Researcher: The target is a TfoX N-terminal domain-containing protein from Alphaproteobacteria, possibly just one domain of it: MSDLMETVLIERTRELIPDDNVEQKKMFGSTCFMVNGNMLICASKRGLMARVGKDQEAEALSKPHATPCRPAGRPMPGFIRVEPEGIESDKDLKSWVDLARNYVCALPPKQAKPRKSKSGKARP

The starting binder is a nanobody, numbered sequentially along its chain: QVQLQESGGGLVQAGGSLRLSCAVSGITVSTYYIYWYRQAPGKQRELVAIILPSGKTLYADSAKGRFTISRDNTKNTVYLQMDNLKPEDTAVYYCNASAGDDKYWGQGTQVTVSS

Here is the predicted structure of the unmutated complex.
Amino acid sequence: MSDLMETVLIERTRELIPDDNVEQKKMFGSTCFMVNGNMLICASKRGLMARVGKDQEAEALSKPHATPCRPAGRPMPGFIRVEPEGIESDKDLKSWVDLARNYVCALPPKQAKPRKSKSGKARP
Amino acid sequence: QVQLQESGGGLVQAGGSLRLSCAVSGITVSTYYIYWYRQAPGKQRELVAIILPSGKTLYADSAKGRFTISRDNTKNTVYLQMDNLKPEDTAVYYCNASAGDDKYWGQGTQVTVSS
């Protein structure tokens, strides 16, 4: 897909995420949407990567244009690659956003509050 | 019935301007993603500009600084102002309206830019 089509996908995805605490990060040629420090969805010229969790993986894989995420040939359970054809409509894109949110929004926040002083270093 | 009608195409010399219109009936344009695509003979259709329901606009690099997409909600019409036209802008220009499962296409308007 073109650079413009990628930018459109990023904006469409942002508009469909209702959370106010979403952060965008550029990672590995992708724009990744983070909720409480947990990756929700990444968008790129190759389409979408959605974190749906292991329990939803079978449902996710039944959807058109969905494949297991296999970076460098390694399985990445709970992550689904969606080709651009599978997110062409807003209904389809929203269904992926909702599926990912169902799992990710239930995760504990990843970022602990940092302590910058010696005595302020957090204990687990 | 939903209809998208493009107009405003034609023959223009390089450096000139055209304004394309996409008049829409049967849906409310402000609730749809409105795309302008173009297709030159023998080439793949390419996205040129988009206006989102929020009103945000995005452009292909080939169009930035020369083309402006806008929307008039009272006329239910979307425009593509094309300035400083070049021969490589010669194509059939299509508008598309998309939301949810709905995708609607116009029939296109020819733009021909002579050197």
């Amino acid at each position: 897909m073109s650079d413009l089509m990628e930018t459109v996908l990023i904006e469409r995805t942002r508009e469909l995420i209702p959370d106010d605490n979403v952060e965008q990060k550029k990672m590995f040629g992708s724009t990744c949407f983070m909720v409480n420090g947990n990756m929700l969805i990444c968008a790129s010229k190759r389409g979408l990567m959605a974190r749906v969790g292991k329990d939803q993986e079978a449902e996710a894989l039944s959807k058109p244009h969905a494949t297991p995420c296999r970076p460098a040939g390694r399985p990445m359970p709970g992550f689904i690659r969606v080709e651009p054809e599978g997110i062409e409509s807003d209904k389809d894109l929203k269904s992926w956003v909702d599926l990912a949110r169902n799992y990710v929004c239930a995760l504990p926040p990843k970022q602990a509050k940092p302590r910058k002083s010696k005595s302020g270093k957090a204990r687990p | 019935q939903v209809q998208l009608q493009e107009s405003g195409g034609g023959l223009v010399q390089a450096g000139g301007s055209l304004r394309l219109s996409c008049a829409v009936s049967g849906i409310t344009v402000s609730t749809y993603y409105i795309y302008w695509y173009r297709q030159a003979p023998g080439k793949q259709r390419e996205l040129v500009a988009i206006i989102l329901p929020s009103g945000k606009t995005l452009y292909a690099d080939s169009a930035k600084g020369r083309f402006t997409i806008s929307r008039d909600n009272t006329k239910n019409t979307v425009y593509l102002q094309m300035d400083n036209l070049k021969p490589e802008d010669t194509a059939v220009y299509y508008c598309n309206a998309s939301a949810g499962d709905d995708k609607y296409w116009g029939q296109g308007t020819q733009v021909t830019v002579s050197s």

Where does it sit?

Modeller: Every structure and binding outcome here comes from computation, not experiment. The nanobody lies against a target helix, with framework L47 on target L4 and M5, and CDR2 residues I50 and L58 around target V8. Its K56 forms a salt bridge with target E11, while Y33 and S54 hydrogen-bond to target E15. CDR3 reaches a second patch, pairing D101 with target K91 and K103 with target E88.

Researcher: What happens in the first trial, Y33E+L52I+K103R?

Modeller: It is a large predicted loss, with no reliable binding pose. In CDR1, Y33 rests against target R12 and D90, so glutamate may cost packing and bring negative charge near target E15 and D90. The other mutations could contribute too.

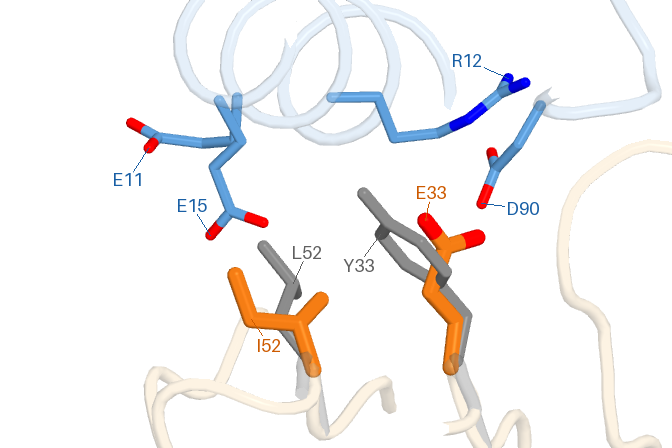
Y33E+L52I overlaid on the earlier pose near target E11, R12, E15 and D90, with old side chains gray, new ones orange and target residues blue. Throughout, dashed lines are the polar contacts of just the one model drawn; only those that persist from model to model count as bonds in the text.

Researcher: And P53L+S98A+A99G?

Modeller: Predicted binding is improved, making this the best design so far. In CDR2, L53 brushes target E15 and D90, where proline has no lasting contact. In CDR3, A98 and G99 extend their light contact to target S89. The loops may settle better, but no single mutation can take the credit.

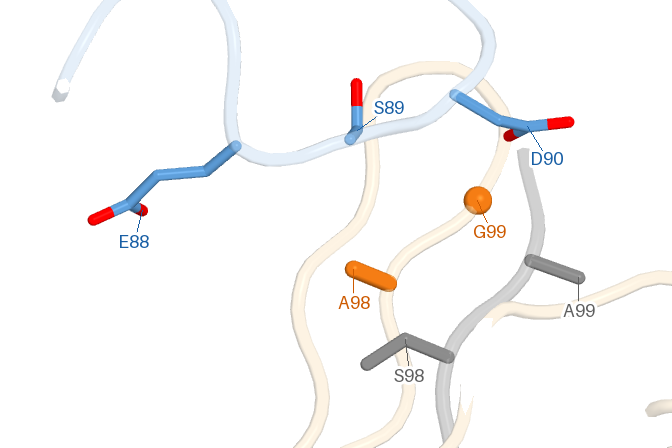
S98A+A99G beside target E88, S89 and D90.

Researcher: What does L52V+Y59S do to that design?

Modeller: It comes out far behind in the prediction, without a dependable pose. L52 now packs against target E11 and E15, which the shorter valine may not reach. Serine also removes the ring at 59 that grazes target L4.

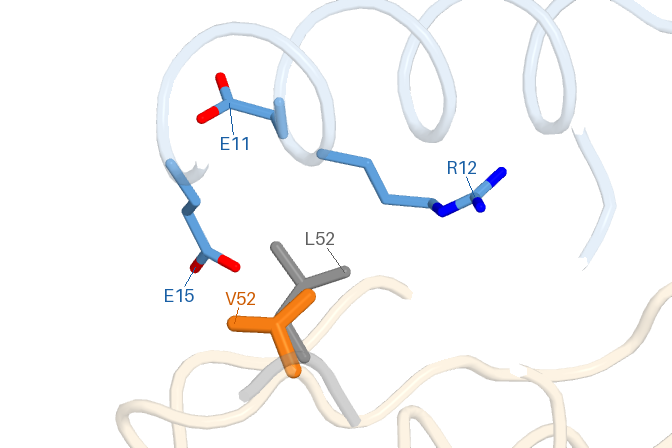
L52V overlaid on the earlier pose near target E11, R12 and E15.

Researcher: How about Y33E+K56H+G99K?

Modeller: Predicted binding is sharply reduced, and the placement is uncertain. Besides losing Y33's contacts, the binder trades K56 for a mostly neutral histidine, probably giving up the salt bridge to target E11.

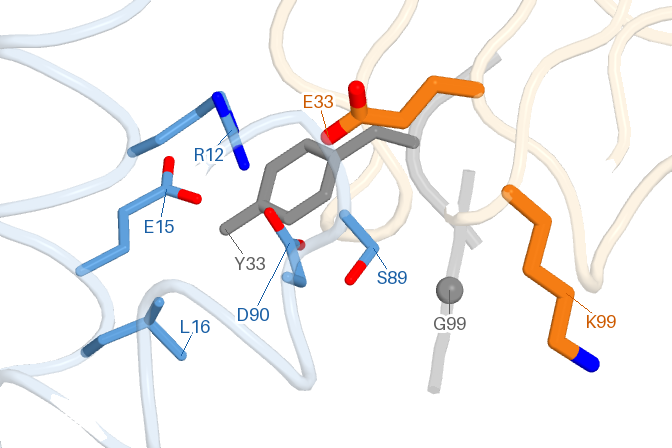
Y33E+G99K with target R12, E15, L16, S89 and D90.

Researcher: What about Y35F+S54T?

Modeller: This is a much poorer predicted binder, with no settled pose. Y35 in CDR1 loses a hydroxyl while lying near target V8, R12 and E88. Threonine keeps the hydroxyl at 54, but its methyl might disturb the hydrogen bond to target E15.

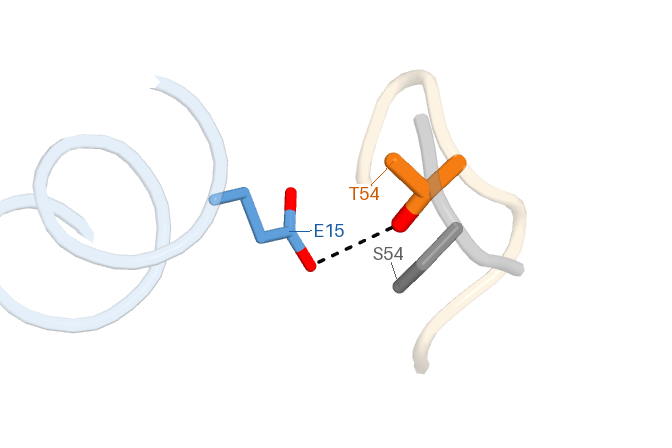
S54T beside target E15.

Researcher: How does T31H+L53Y+A98Y fare?

Modeller: The predicted loss is large, and no trustworthy pose emerges. T31 has no regular target contact, while L53 and A98 sit at the interface's edge. Adding rings there may crowd it.

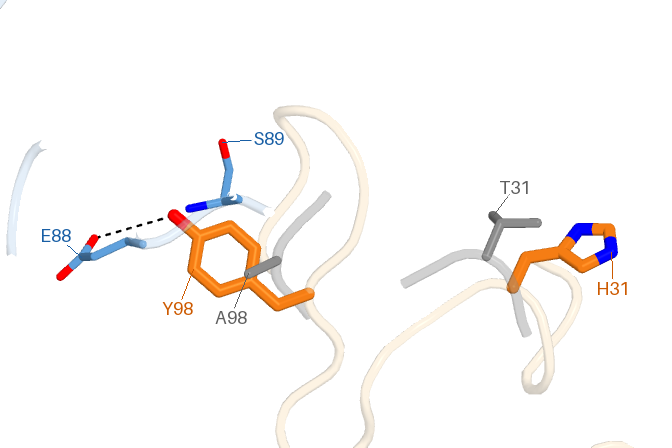
A98Y+T31H with target E88 and S89.

Researcher: And T31A+Y33K+L53F?

Modeller: It falls far behind in the prediction and cannot be placed reliably. Lysine replaces the ring that packs on target R12, possibly setting two positive charges together, though the other mutations confound that reading.

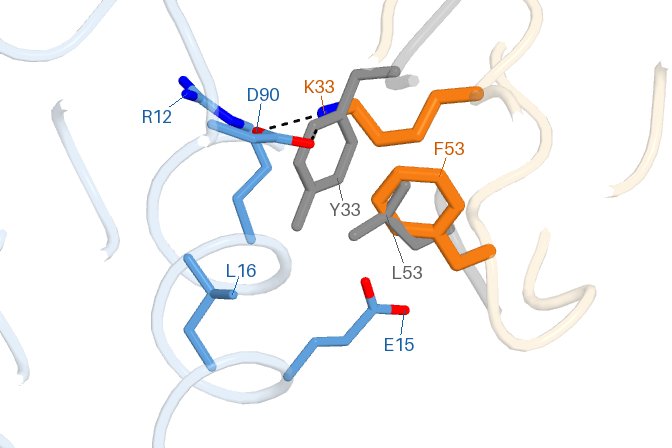
Y33K+L53F with target R12, E15, L16 and D90.

Researcher: What comes of Y35A+D102N?

Modeller: Predicted binding is essentially unchanged, so neither mutation is kept. A35 gives up tyrosine's light contacts, L58 stops packing on target E11, and position 102 stays clear of the target. The ring at 35 seems dispensable in this design.

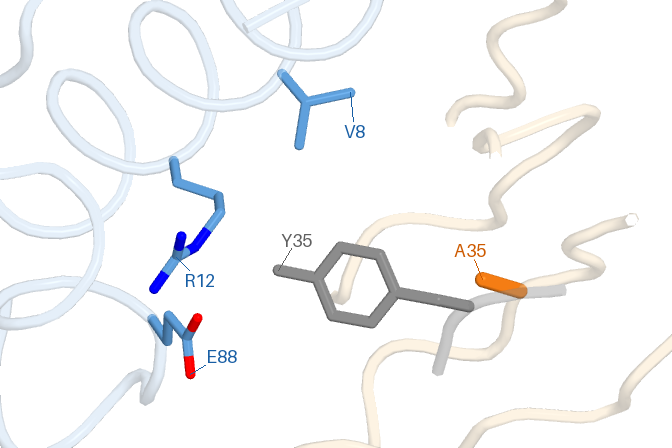
Y35A near target V8, R12 and E88.

Researcher: What about Y35N+L58F+G99L?

Modeller: Predicted binding is greatly reduced, with no convincing pose. L58 fits against target T7, V8 and E11, where a rigid ring may sit less well. Leucine at 99 also adds bulk near target S89 and D90.

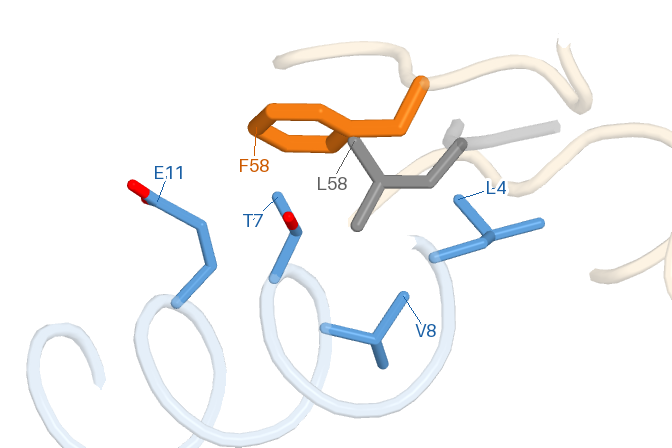
L58F against target L4, T7, V8 and E11.

Researcher: And Y33N+G99A+G100D?

Modeller: That is a predicted gain and becomes the best design so far. N33 gives up tyrosine's contacts with target R12 and E15 but hydrogen-bonds to target D90. Binder Y35 now bonds to target R12, and the backbones of binder S54 and A98 bond to target E15 and D90, respectively. Although position 100 loses its backbone bond to target S89, the new polar network plausibly outweighs that.

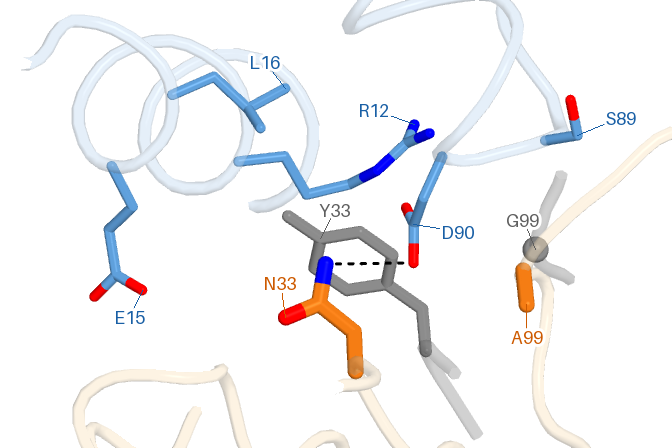
Y33N+G99A with target R12, E15, L16, S89 and D90.

Researcher: From there, what does L52Q+D100Q+D101Q do?

Modeller: It gives a far poorer predicted binder whose position is unclear. Glutamine puts a polar group where L52 packs on target E11 and E15. CDR3 also loses negative charges near target K91, including the one in D101's salt bridge.

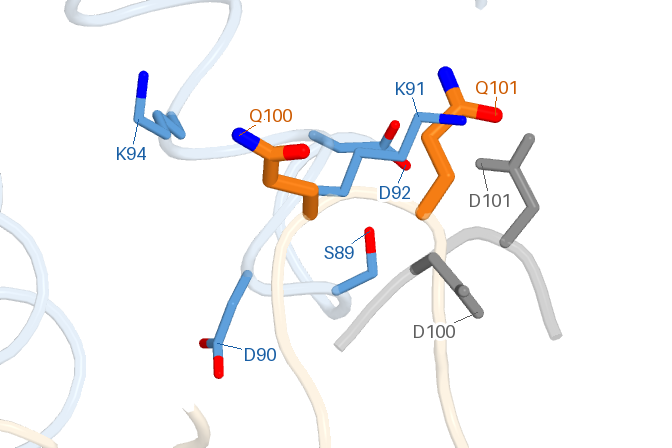
D101Q+D100Q overlaid on the earlier pose near target S89, D90, K91, D92 and K94.

Researcher: How about L53I+A98H?

Modeller: It comes out ahead in the prediction and is now the best design so far. The contacts don't explain why: position 53 loses its backbone hydrogen bond to target E15, and 98 loses its own to target D90. H98 only skims target E88, S89 and D90.

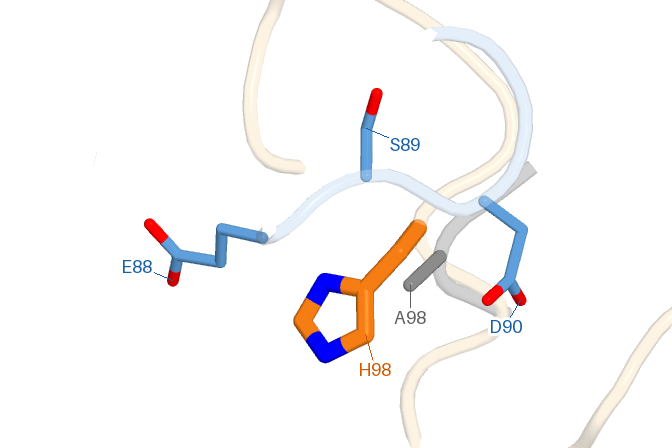
A98H beside target E88, S89 and D90.

Researcher: And S54E+L58P?

Modeller: The result is a large predicted loss, with no credible pose. Glutamate replaces a hydrogen-bond donor to target E15 with a like charge. Proline removes L58's packing side chain and may distort the strand.

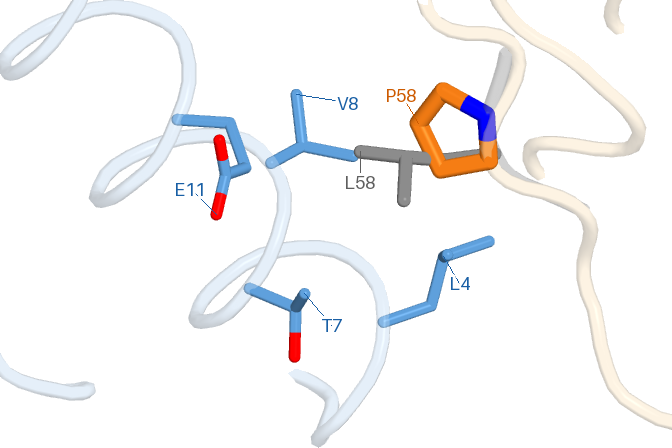
L58P overlaid on the earlier pose near target L4, T7, V8 and E11.

Researcher: What happens with N33Y+L52I+D101E?

Modeller: Predicted binding is much reduced, and the pose is unresolved. Tyrosine at 33 may no longer suit the altered loops, or isoleucine's branching may spoil the packing of position 52 on target E11 and E15. D101 has no stable target contact at this stage.

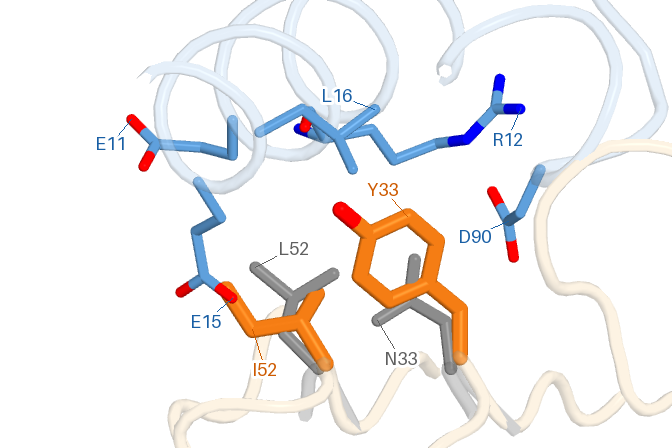
N33Y+L52I overlaid on the earlier pose near target E11, R12, E15, L16 and D90.

Researcher: What about I53V+Y59L?

Modeller: It is a poorer predicted binder. V53 drops the light contact with target E15, while L59 still grazes target L4. Although D101 regains its salt bridge to target K91, the binder loses N33's packing on target D90, L52's on E15 and Y35's bond to R12. Small trims may shift the neighbours.

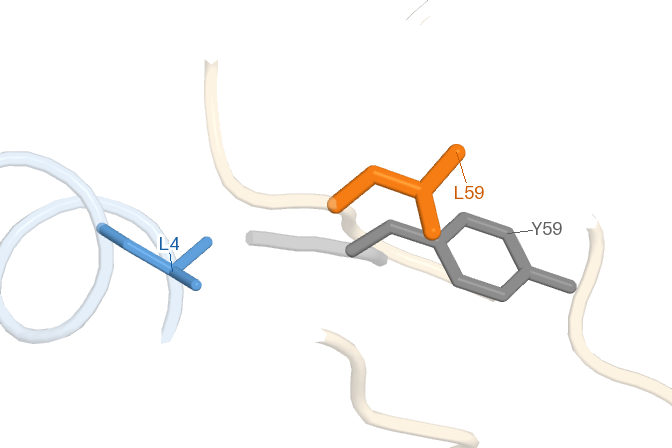
Y59L beside target L4.

Researcher: And N33K+K103S?

Modeller: It ends up far behind in the prediction. K33 forms a salt bridge with target D90 but lies close to target R12, and Y35's bond to that arginine disappears. Position 103 has no steady contact before or after, so repulsion at 33 is a plausible cause.

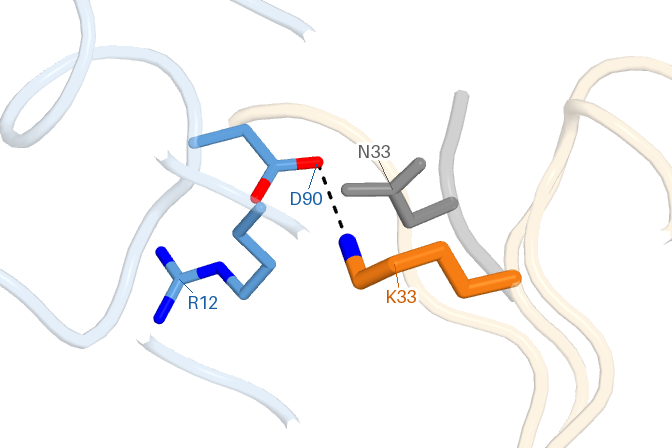
N33K with target R12 and D90.

Researcher: How does Y35F+L58F fare?

Modeller: It brings a large predicted loss. Without the hydroxyl, F35 cannot make tyrosine's hydrogen bonds to target R12 and D90, and merely brushes target M5. F58 keeps leucine's packing partners, though its fit may differ, so either mutation could matter.

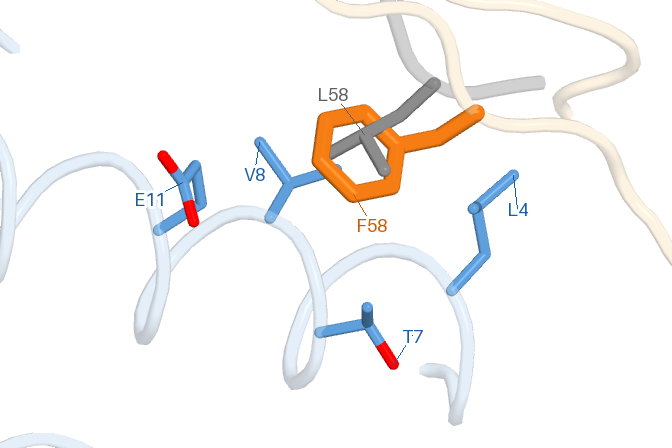
L58F against target L4, T7, V8 and E11.

Researcher: What about N33D+I50L+D101R?

Modeller: Predicted binding is strongly reduced, leaving no reliable pose. Aspartate cannot donate asparagine's hydrogen bond to target D90 and would probably repel it. Leucine also reshapes the side chain at 50 that packs on target V8.

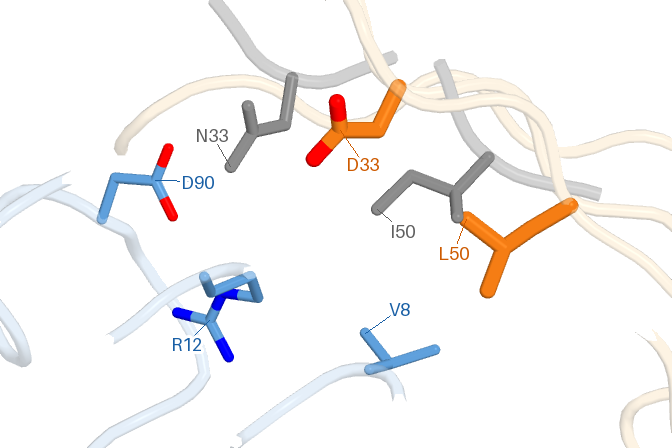
I50L+N33D with target V8, R12 and D90.

Researcher: And T28G+D102G?

Modeller: This is a predicted gain, and both mutations are kept. Neither position, in CDR1 or CDR3, steadily touches the target before or after. H98 gains a hydrogen bond to the backbone of target E88, while Y35's bond to target R12 and some packing by N33 and L52 are lost. Glycine may let the loops adjust, but the contacts don't settle it.

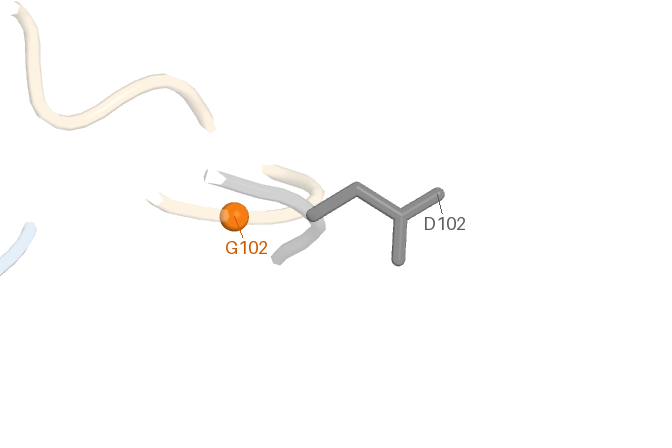
D102G, with no target residue close enough to be drawn.

Researcher: Which design is best overall?

Modeller: That last one, a far better predicted binder than the start, with a confidently modelled interface. It carries T28G+Y33N+P53I+S98H+G100D+D102G: QVQLQESGGGLVQAGGSLRLSCAVSGIGVSTYNIYWYRQAPGKQRELVAIILISGKTLYADSAKGRFTISRDNTKNTVYLQMDNLKPEDTAVYYCNAHADDGKYWGQGTQVTVSS

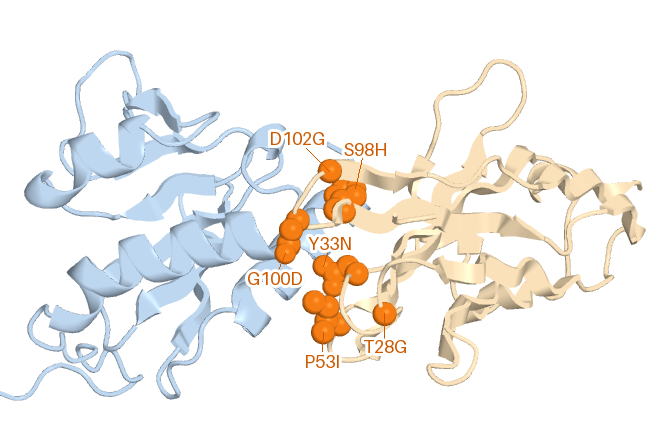
The final complex, with the target pale blue, the binder pale orange and side chains that differ from the start as orange spheres.

Researcher: So what does this target want from a binder?

Modeller: The predictions favor aliphatic side chains along the helix: binder L47 on target L4 and M5, I50 on V8, and L58 on T7, V8 and E11. The helix's acidic residues suit a positive K56 at target E11 and a small hydrogen-bond donor, S54, at target E15. At the second patch, the favored design has neutral N33 bonding to target D90, H98 and K103 engaging target E88, and D100 against target K91.

The predictions disfavor charge at binder position 33, which lies near both target R12 and D90. Every variant replacing L52 or L58, or carrying F35 or an aromatic ring at 53, also falls far behind. Those mutations always come with others, so each warning is an inference.